# Fitting a nanobody to a Shimia YdhG-like domain-containing protein

Target sequence: MPPKYPSDIETTIAGWPEAAKTCFHALRKVIFQTAASNSAVGTLEEVLKWGEPSFLTSQTRSGTTLRISWKPKTPDEIGVFVICRTDMLKQVRALYPEAFRYEGTRAAYLPLSHPIPEEAVAYLAMRAQTYHLETR

Starting nanobody: EVQLAESGGGLVEPGGSLRLSCAASGRGFSIVYMGWGRQAPGKQRELVATITDLGLAFYVDSVKGRFTISRDNAKNTVYLQMNSLKPEDTAVYYCNAFYKDSDGRYHDSWGQGTQVTVSS

A model of the two together, with the target as the first chain:
């Protein structure tokens, strides 16, 4: 079960459209459930990074940061972001080529008008959450 | 070092079923995730299915609803139940394990492969 929102996260998403909040809630649930399915990951830390909701493997340092953002310039999409210097999204795209609108090496966008692709989101989360284990 | 022992491949008619097994053995290791890849002649290996140590499974789209990955924690064994097999499933199937050894180092290992052939 995902923990209750930290207050700064709640304040940040309060300004988002209802559809974006709905997608954020669904993404957040999957991200926490994925971490719970892998004993190497531990408890996630949920904080703002550069003003955006972020999920960190602070306890174990097993992975890299996932960040979720909605922006008025792309009002019909919500973005899931990884660090820009990884092959992570290539691996996710290989398994789920249709699940996201992939942009470069760091961004996976989802439309607000559809249910999130939970399996693909879980795979992206698993790759992010174990990223540093793969390089050790 | 962990050894991966695959079994269960063979020749089967379209629509048939096979169950692949992969047992991981060795000293002082813990699995992070296990899975299966496959490689048809002249093609690159593709991931087929993977499962985390606590049971979250992922599948390539072409096998969803037909293949099921599962694990037996007591035996350090992963299974791939392959139903409704099609000729395009013909490949060498490789077991994959990502694991931590007794020295705390992580390894991404592949087995020797088992042939699956789907033909009338």
């Amino acid at each position: 079960m995902p923990p209750k929102y930290p207050s700064d996260i709640e304040t940040t998403i309060a300004g988002w459209p209802e559809a974006a909040k709905t997608c954020f809630h669904a993404l957040r649930k999957v991200i926490f459930q994925t971490a719970a399915s892998n004993s190497a990951v531990g408890t996630l830390e949920e904080v703002l990074k550069w003003g955006e909701p972020s999920f960190l493997t602070s306890q174990t340092r097993s992975g890299t940061t996932l960040r979720i953002s909605w922006k008025p310039k792309t009002p019909d999409e919500i973005g899931v972001f990884v660090i820009c210097r990884t092959d992570m999204l290539k691996q996710v795209r290989a398994l789920y080529p249709e699940a996201f609108r992939y942009e470069g090496t760091r961004a996976a966008y989802l439309p607000l008008s559809h249910p999130i692709p939970e399996e693909a989101v879980a795979y992206l989360a698993m790759r992010a959450q174990t990223y540093h284990l793969e390089t050790r | 070092e962990v050894q991966l022992a695959e079994s269960g491949g063979g020749l089967v008619e379209p629509g048939g079923s096979l169950r692949l097994s992969c047992a991981a053995s060795g000293r002082g290791f813990s699995i992070v995730y296990m899975g299966w890849g496959r490689q048809a002649p002249g093609k690159q290996r593709e991931l087929v299915a993977t499962i985390t140590d606590l049971g979250l499974a992922f599948y390539v789209d072409s096998v969803k609803g037909r293949f099921t990955i599962s694990r037996d924690n007591a035996k350090n064994t992963v299974y791939l139940q392959m139903n409704s097999l099609k000729p395009e499933d013909t490949a060498v199937y490789y077991c994959n394990a990502f694991y931590k050894d007794s020295d705390g180092r992580y390894h991404d290992s592949w087995g020797q492969g088992t042939q699956v052939t789907v033909s009338s």

The site is largely helical. The binder's CDR2 lies across target T34, S37 and S39 and the helix bearing A122, Y123 and M126, while CDR1 and CDR3 reach toward target E134. Numbering is sequential along each chain and follows no antibody scheme. All structures and binding outcomes here are computed, not measured. Each candidate modifies the baseline, the best design so far.

## The CDR2 tip and neighbouring loops

The first candidate carries L54->D. The leucine packs against target S37 and S39 and shares a backbone hydrogen bond with S37. The predicted result is a large loss relative to the baseline. The binder docks differently, and D54 finds no lasting partner, suggesting that charge suits this position poorly.

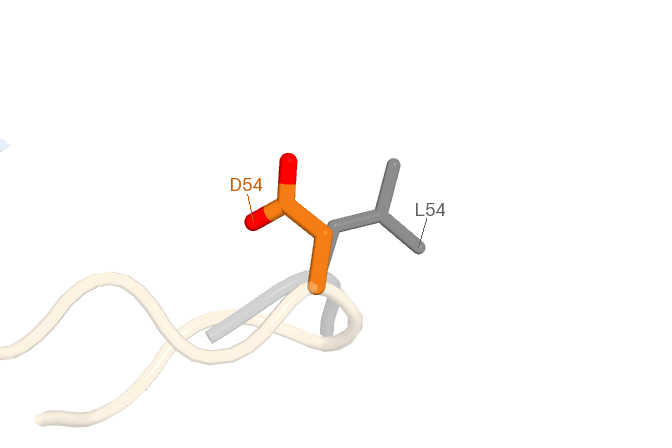
L54->D, with the old binder overlaid on the new pose, the old side chain gray and the new orange; target residues, otherwise blue, are too distant to appear. These views use one predicted model apiece and draw its polar contacts as dashes; the text follows the consensus of the predictions, so the two can differ.

Next come V32->T, F98->N and K100->R. V32 touches target A40, F98 rests on target L133 and E134, and K100 has no steady partner. Swapping these in gives a stronger predicted binder, which becomes the baseline. T32 keeps target A40, adds T130 and hydrogen-bonds through its backbone to N38. N98 bonds to target H132, while R100 stays free. The new polar contacts may help, though no change is isolated.

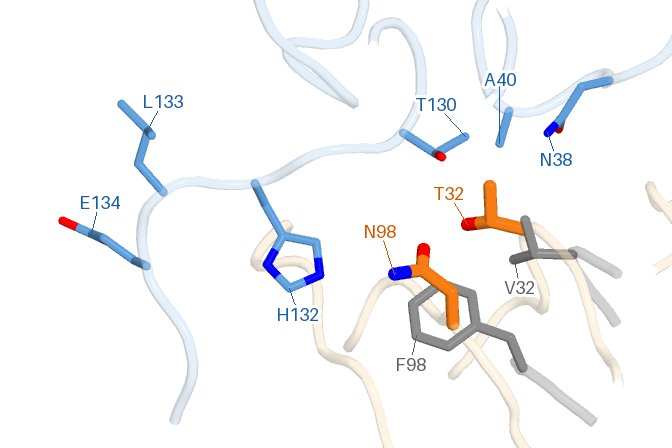
V32->T and F98->N beside target N38, A40, T130, H132, L133 and E134.

## CDR2 and the helical face

T52->N and F58->V alter a threonine that bonds to the target's S37 backbone and touches N38, and a ring lying on target A122, Y123 and M126. In silico, this looks like a large downgrade. The binder adopts another pose, with both new residues against target L95, perhaps because two anchors are disturbed together.

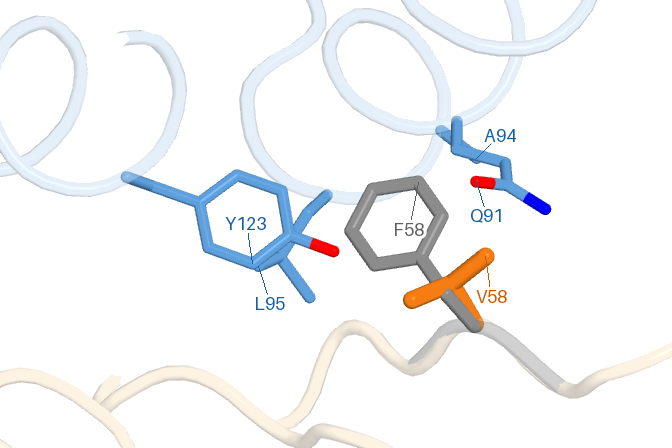
F58->V with target Q91, A94, L95 and Y123, the old binder overlaid on the new pose.

T52->S and F58->I revisit those positions, joined by Y59->R, whose tyrosine grazes target L95. Predicted binding drops sharply. S52 and I58 keep their predecessors' partners and R59 forms a salt bridge with target E119, but the pose shifts and binder Y33 loses target M126 and R127. The added bridge apparently cannot repay that displacement.

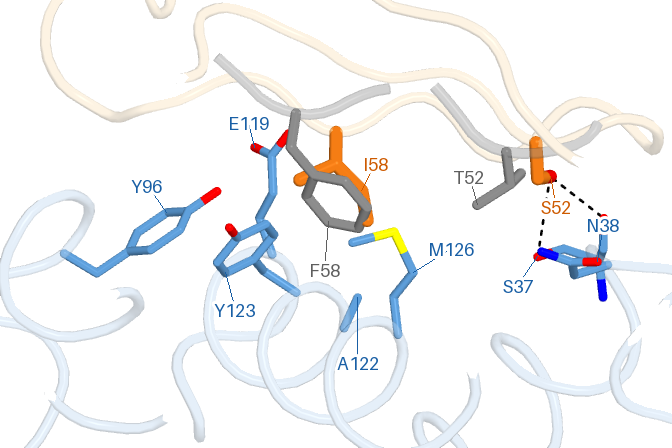
F58->I and T52->S among target S37, N38, A122, Y123 and M126.

## CDR1, CDR3 and the target's loops

Another candidate combines T32->I, D53->S and H107->Y. T32 contacts target N38, A40 and T130; D53 touches target N38 and hydrogen-bonds to the backbone and side chain of S39; H107 brushes target H132. The computed result is a large loss against the baseline. No reliable pose emerges, so contacts cannot explain it.

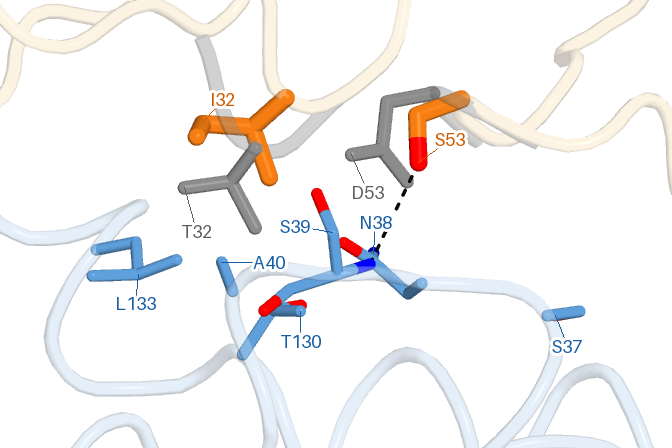
D53->S and T32->I near target N38, S39, A40 and T130.

S102->A and D108->N replace a serine with no steady partner and an aspartate just reaching target H132. The swap leaves a stronger predicted binder, and both changes join the baseline. Neither new residue holds a steady target contact, leaving the gain unexplained.

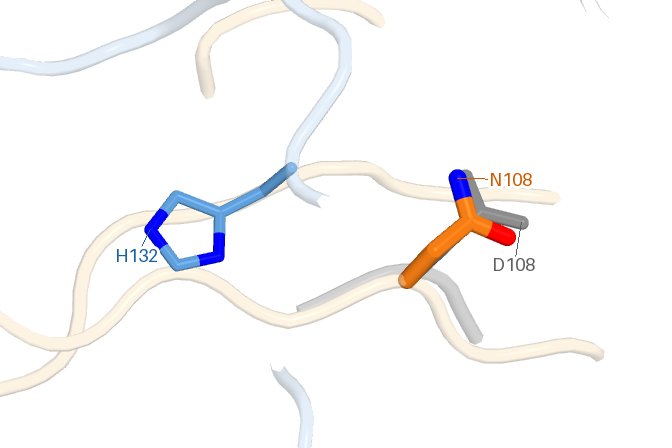
D108->N and target H132.

Y33->F comes with L56->F. Y33 packs against target M126 and T130 and hydrogen-bonds to R127, while L56 lies on target T34 and S37. In the model, this is a severe downgrade. The binder cannot be placed confidently; the missing hydroxyl or the extra bulk at 56 could be responsible.

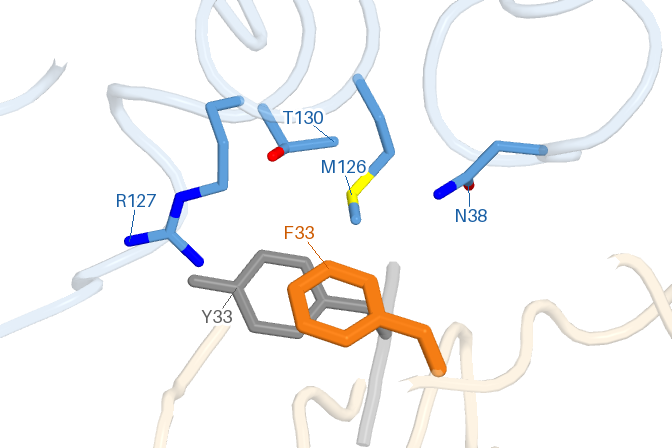
Y33->F beside target N38, M126, R127 and T130.

Y106->T changes a residue that now bonds to the target's T60 backbone and packs against R61, S62 and H132. Expected binding falls steeply. T106 touches only target L133, and binder T32 and Y33 lose their hydrogen bonds to target N38 and R127. The tyrosine's reach probably helps brace the wider interface.

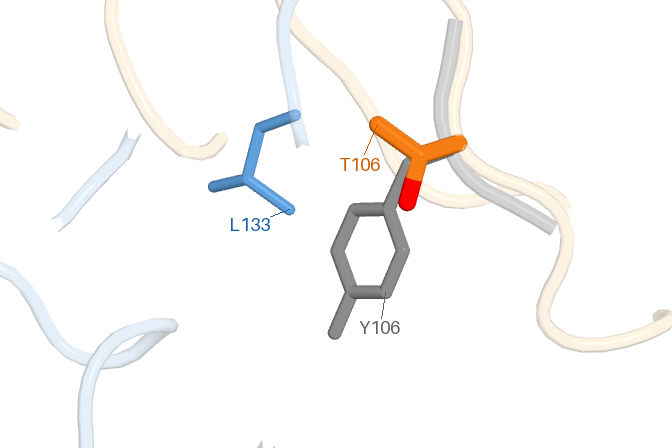
Y106->T and target L133, with the old binder overlaid on the new pose.

D53->S is next paired with N98->Y. D53 holds target N38 and S39, whereas N98 only skims target T130 in this baseline. The prediction is a large loss. Without a dependable pose, weakened hydrogen bonding at 53 and crowding at 98 remain conjectures.

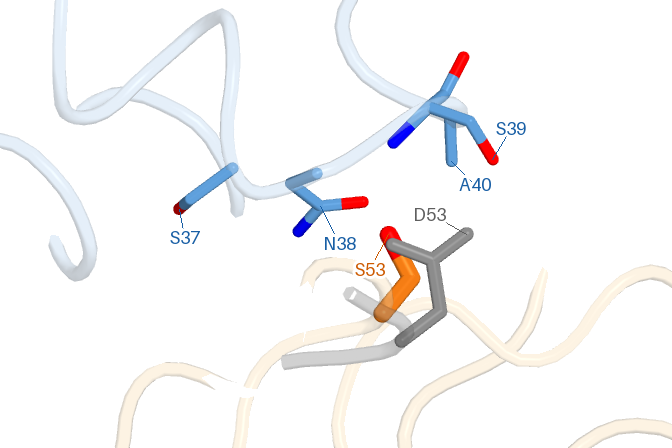
D53->S near target S37, N38, S39 and A40, the variant overlaid on the earlier pose.

## The CDR2 turn and surrounding tyrosines

L56->P replaces the leucine resting on target T34 and S37. The swap leaves a much weaker predicted binder, with no convincing pose. Proline restricts the backbone and lacks an amide hydrogen, so it may distort the turn.

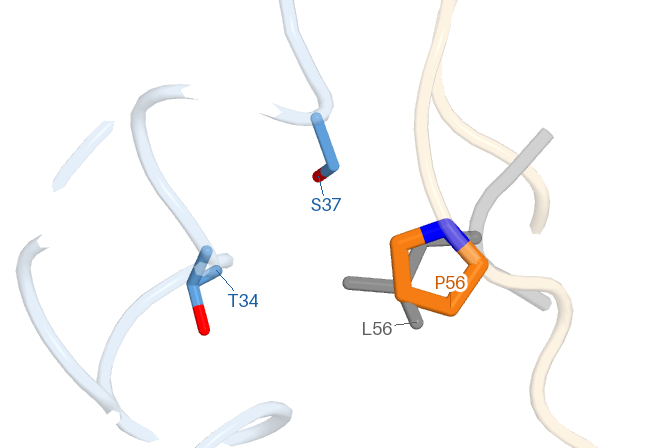
L56->P with target T34 and S37, the variant overlaid on the earlier pose.

G55->T, Y59->F and Y106->D come together. G55 and Y59 lightly touch target S37 and L95 respectively, while Y106 spans target T60 to S62 and H132. Computationally, this looks like a major downgrade. T55 has no stable contact, F59 stays marginal, and D106 keeps only target H132; binder Y33 also loses its bond to target R127. Shortening residue 106 plausibly contributes, as it does with threonine.

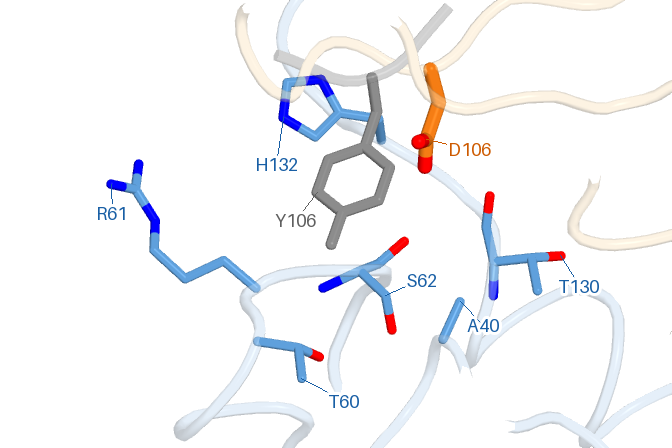
Y106->D with target T60, R61, S62 and H132.

Y33->N and Y59->N replace the tyrosine against target M126, R127 and T130 and the one grazing target L95. Modelled binding drops far below the baseline. N33 bonds to target N38 instead, N59 remains peripheral, and binder T32 and Y106 lose hydrogen bonds. Removing the more engaged ring, at 33, seems the likelier cause.

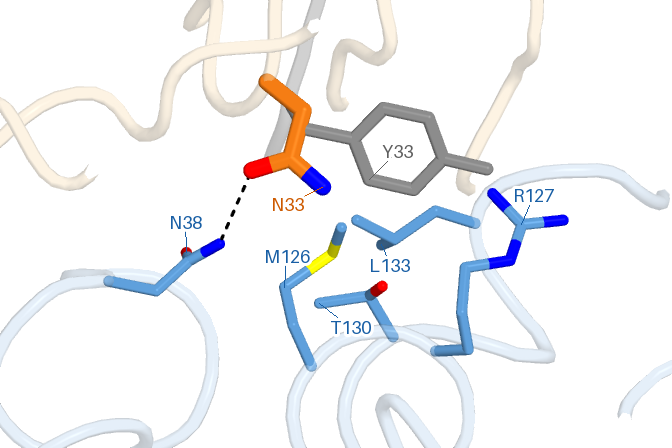
Y33->N among target N38, M126, R127, T130 and L133.

## The patch around target M126

T50->I alters a residue barely reaching target Y123 and M126. The predicted result is a gain, and this candidate becomes the baseline. I50 packs against target M126, where a larger nonpolar side chain probably complements the methionine better.

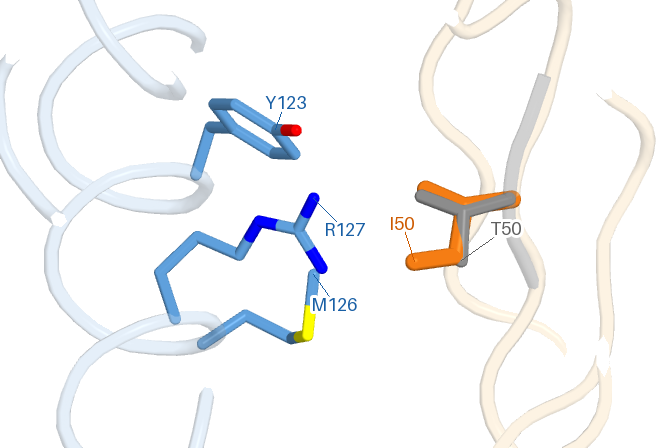
T50->I facing target Y123, M126 and R127.

I50->E puts a carboxylate at that contact with target M126. The swap leaves a weaker predicted binder. E50 hydrogen-bonds to target Y123 and forms a salt bridge with R127, but binder Y33 and T32 lose their bonds to target R127 and N38. Lost packing and the cost of stripping water from a charge may outweigh the new bonds.

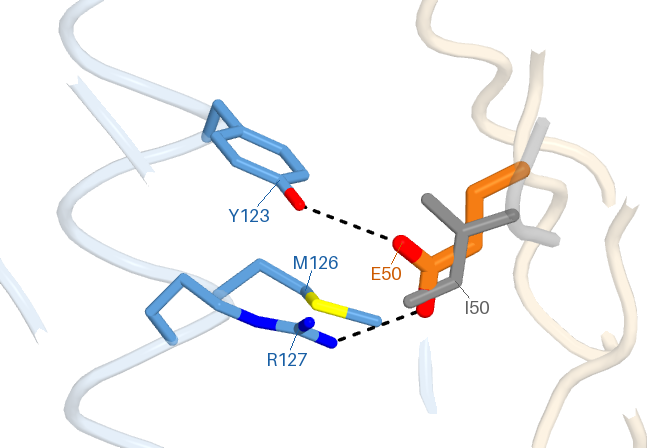
I50->E facing target Y123, M126 and R127.

## The polar edges at target S39 and H132

D53->S and N98->L change the aspartate on target N38 and S39 and an asparagine that, in this baseline, bonds to target H132. In silico, the pair is a large downgrade. The pose shifts: S53 keeps only the bond to the target's S39 backbone, and L98 lies on target L133 and E134. Weaker hydrogen bonding at either edge could account for it.

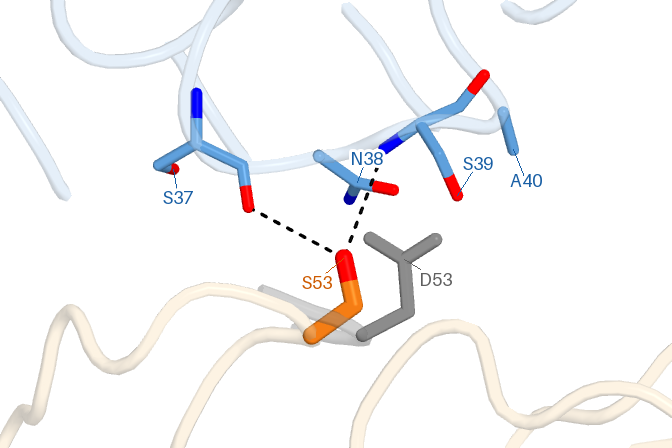
D53->S beside target S37, N38, S39 and A40.

L54->E, N98->G and N108->L alter residues that respectively pair with target S37, bond to H132 and brush H132. Predicted binding drops heavily, and no trustworthy pose remains. An acid at 54 may again be unwelcome, although the other changes could contribute.

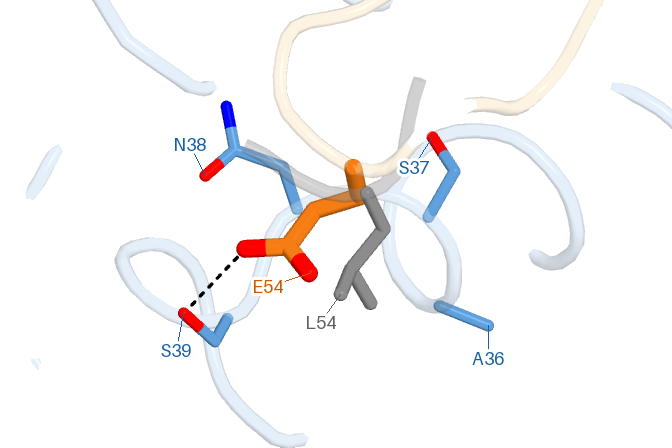
L54->E near target A36, S37, N38 and S39.

## The assembled interface

The best design overall is: EVQLAESGGGLVEPGGSLRLSCAASGRGFSITYMGWGRQAPGKQRELVAIITDLGLAFYVDSVKGRFTISRDNAKNTVYLQMNSLKPEDTAVYYCNANYRDADGRYHNSWGQGTQVTVSS

It carries V32->T, T50->I, F98->N, K100->R, S102->A and D108->N. Its predicted binding is far better than the starting nanobody's, and its interface is modelled with confidence.

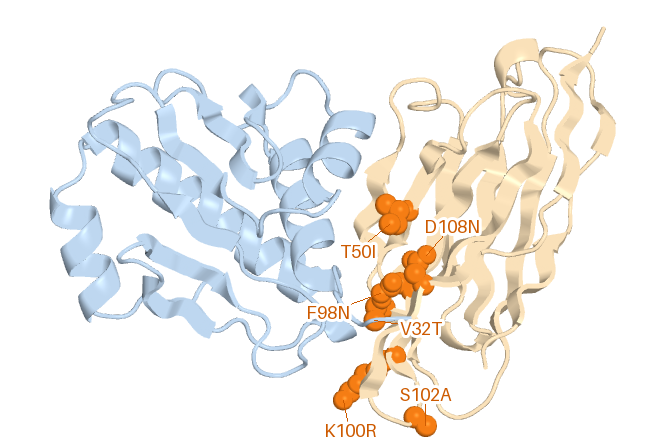
The final complex, with the target pale blue, the binder pale orange and side chains differing from the start as orange spheres.

The predictions favor a nonpolar centre with hydrogen-bonding edges. Binder L47, I50 and F58 cover target L95, A122, Y123 and M126, with binder K64 pairing with target E119 nearby. Binder T52 and D53 supply hydrogen bonds to target S37 and S39, while leucines 54 and 56 pack alongside. Tyrosines at binder 33 and 106 combine ring packing with bonds to target R127 and T60, and the small polar T32 and N98 meet target N38 and H132.

Single changes support the preferences at binder 50, 54, 56 and 106; the others rest on combined changes or modelled contacts alone. The predictions disfavor acids at 50 and 54, proline at 56, short side chains at 106, and new salt bridges that come at the expense of existing packing and hydrogen bonds.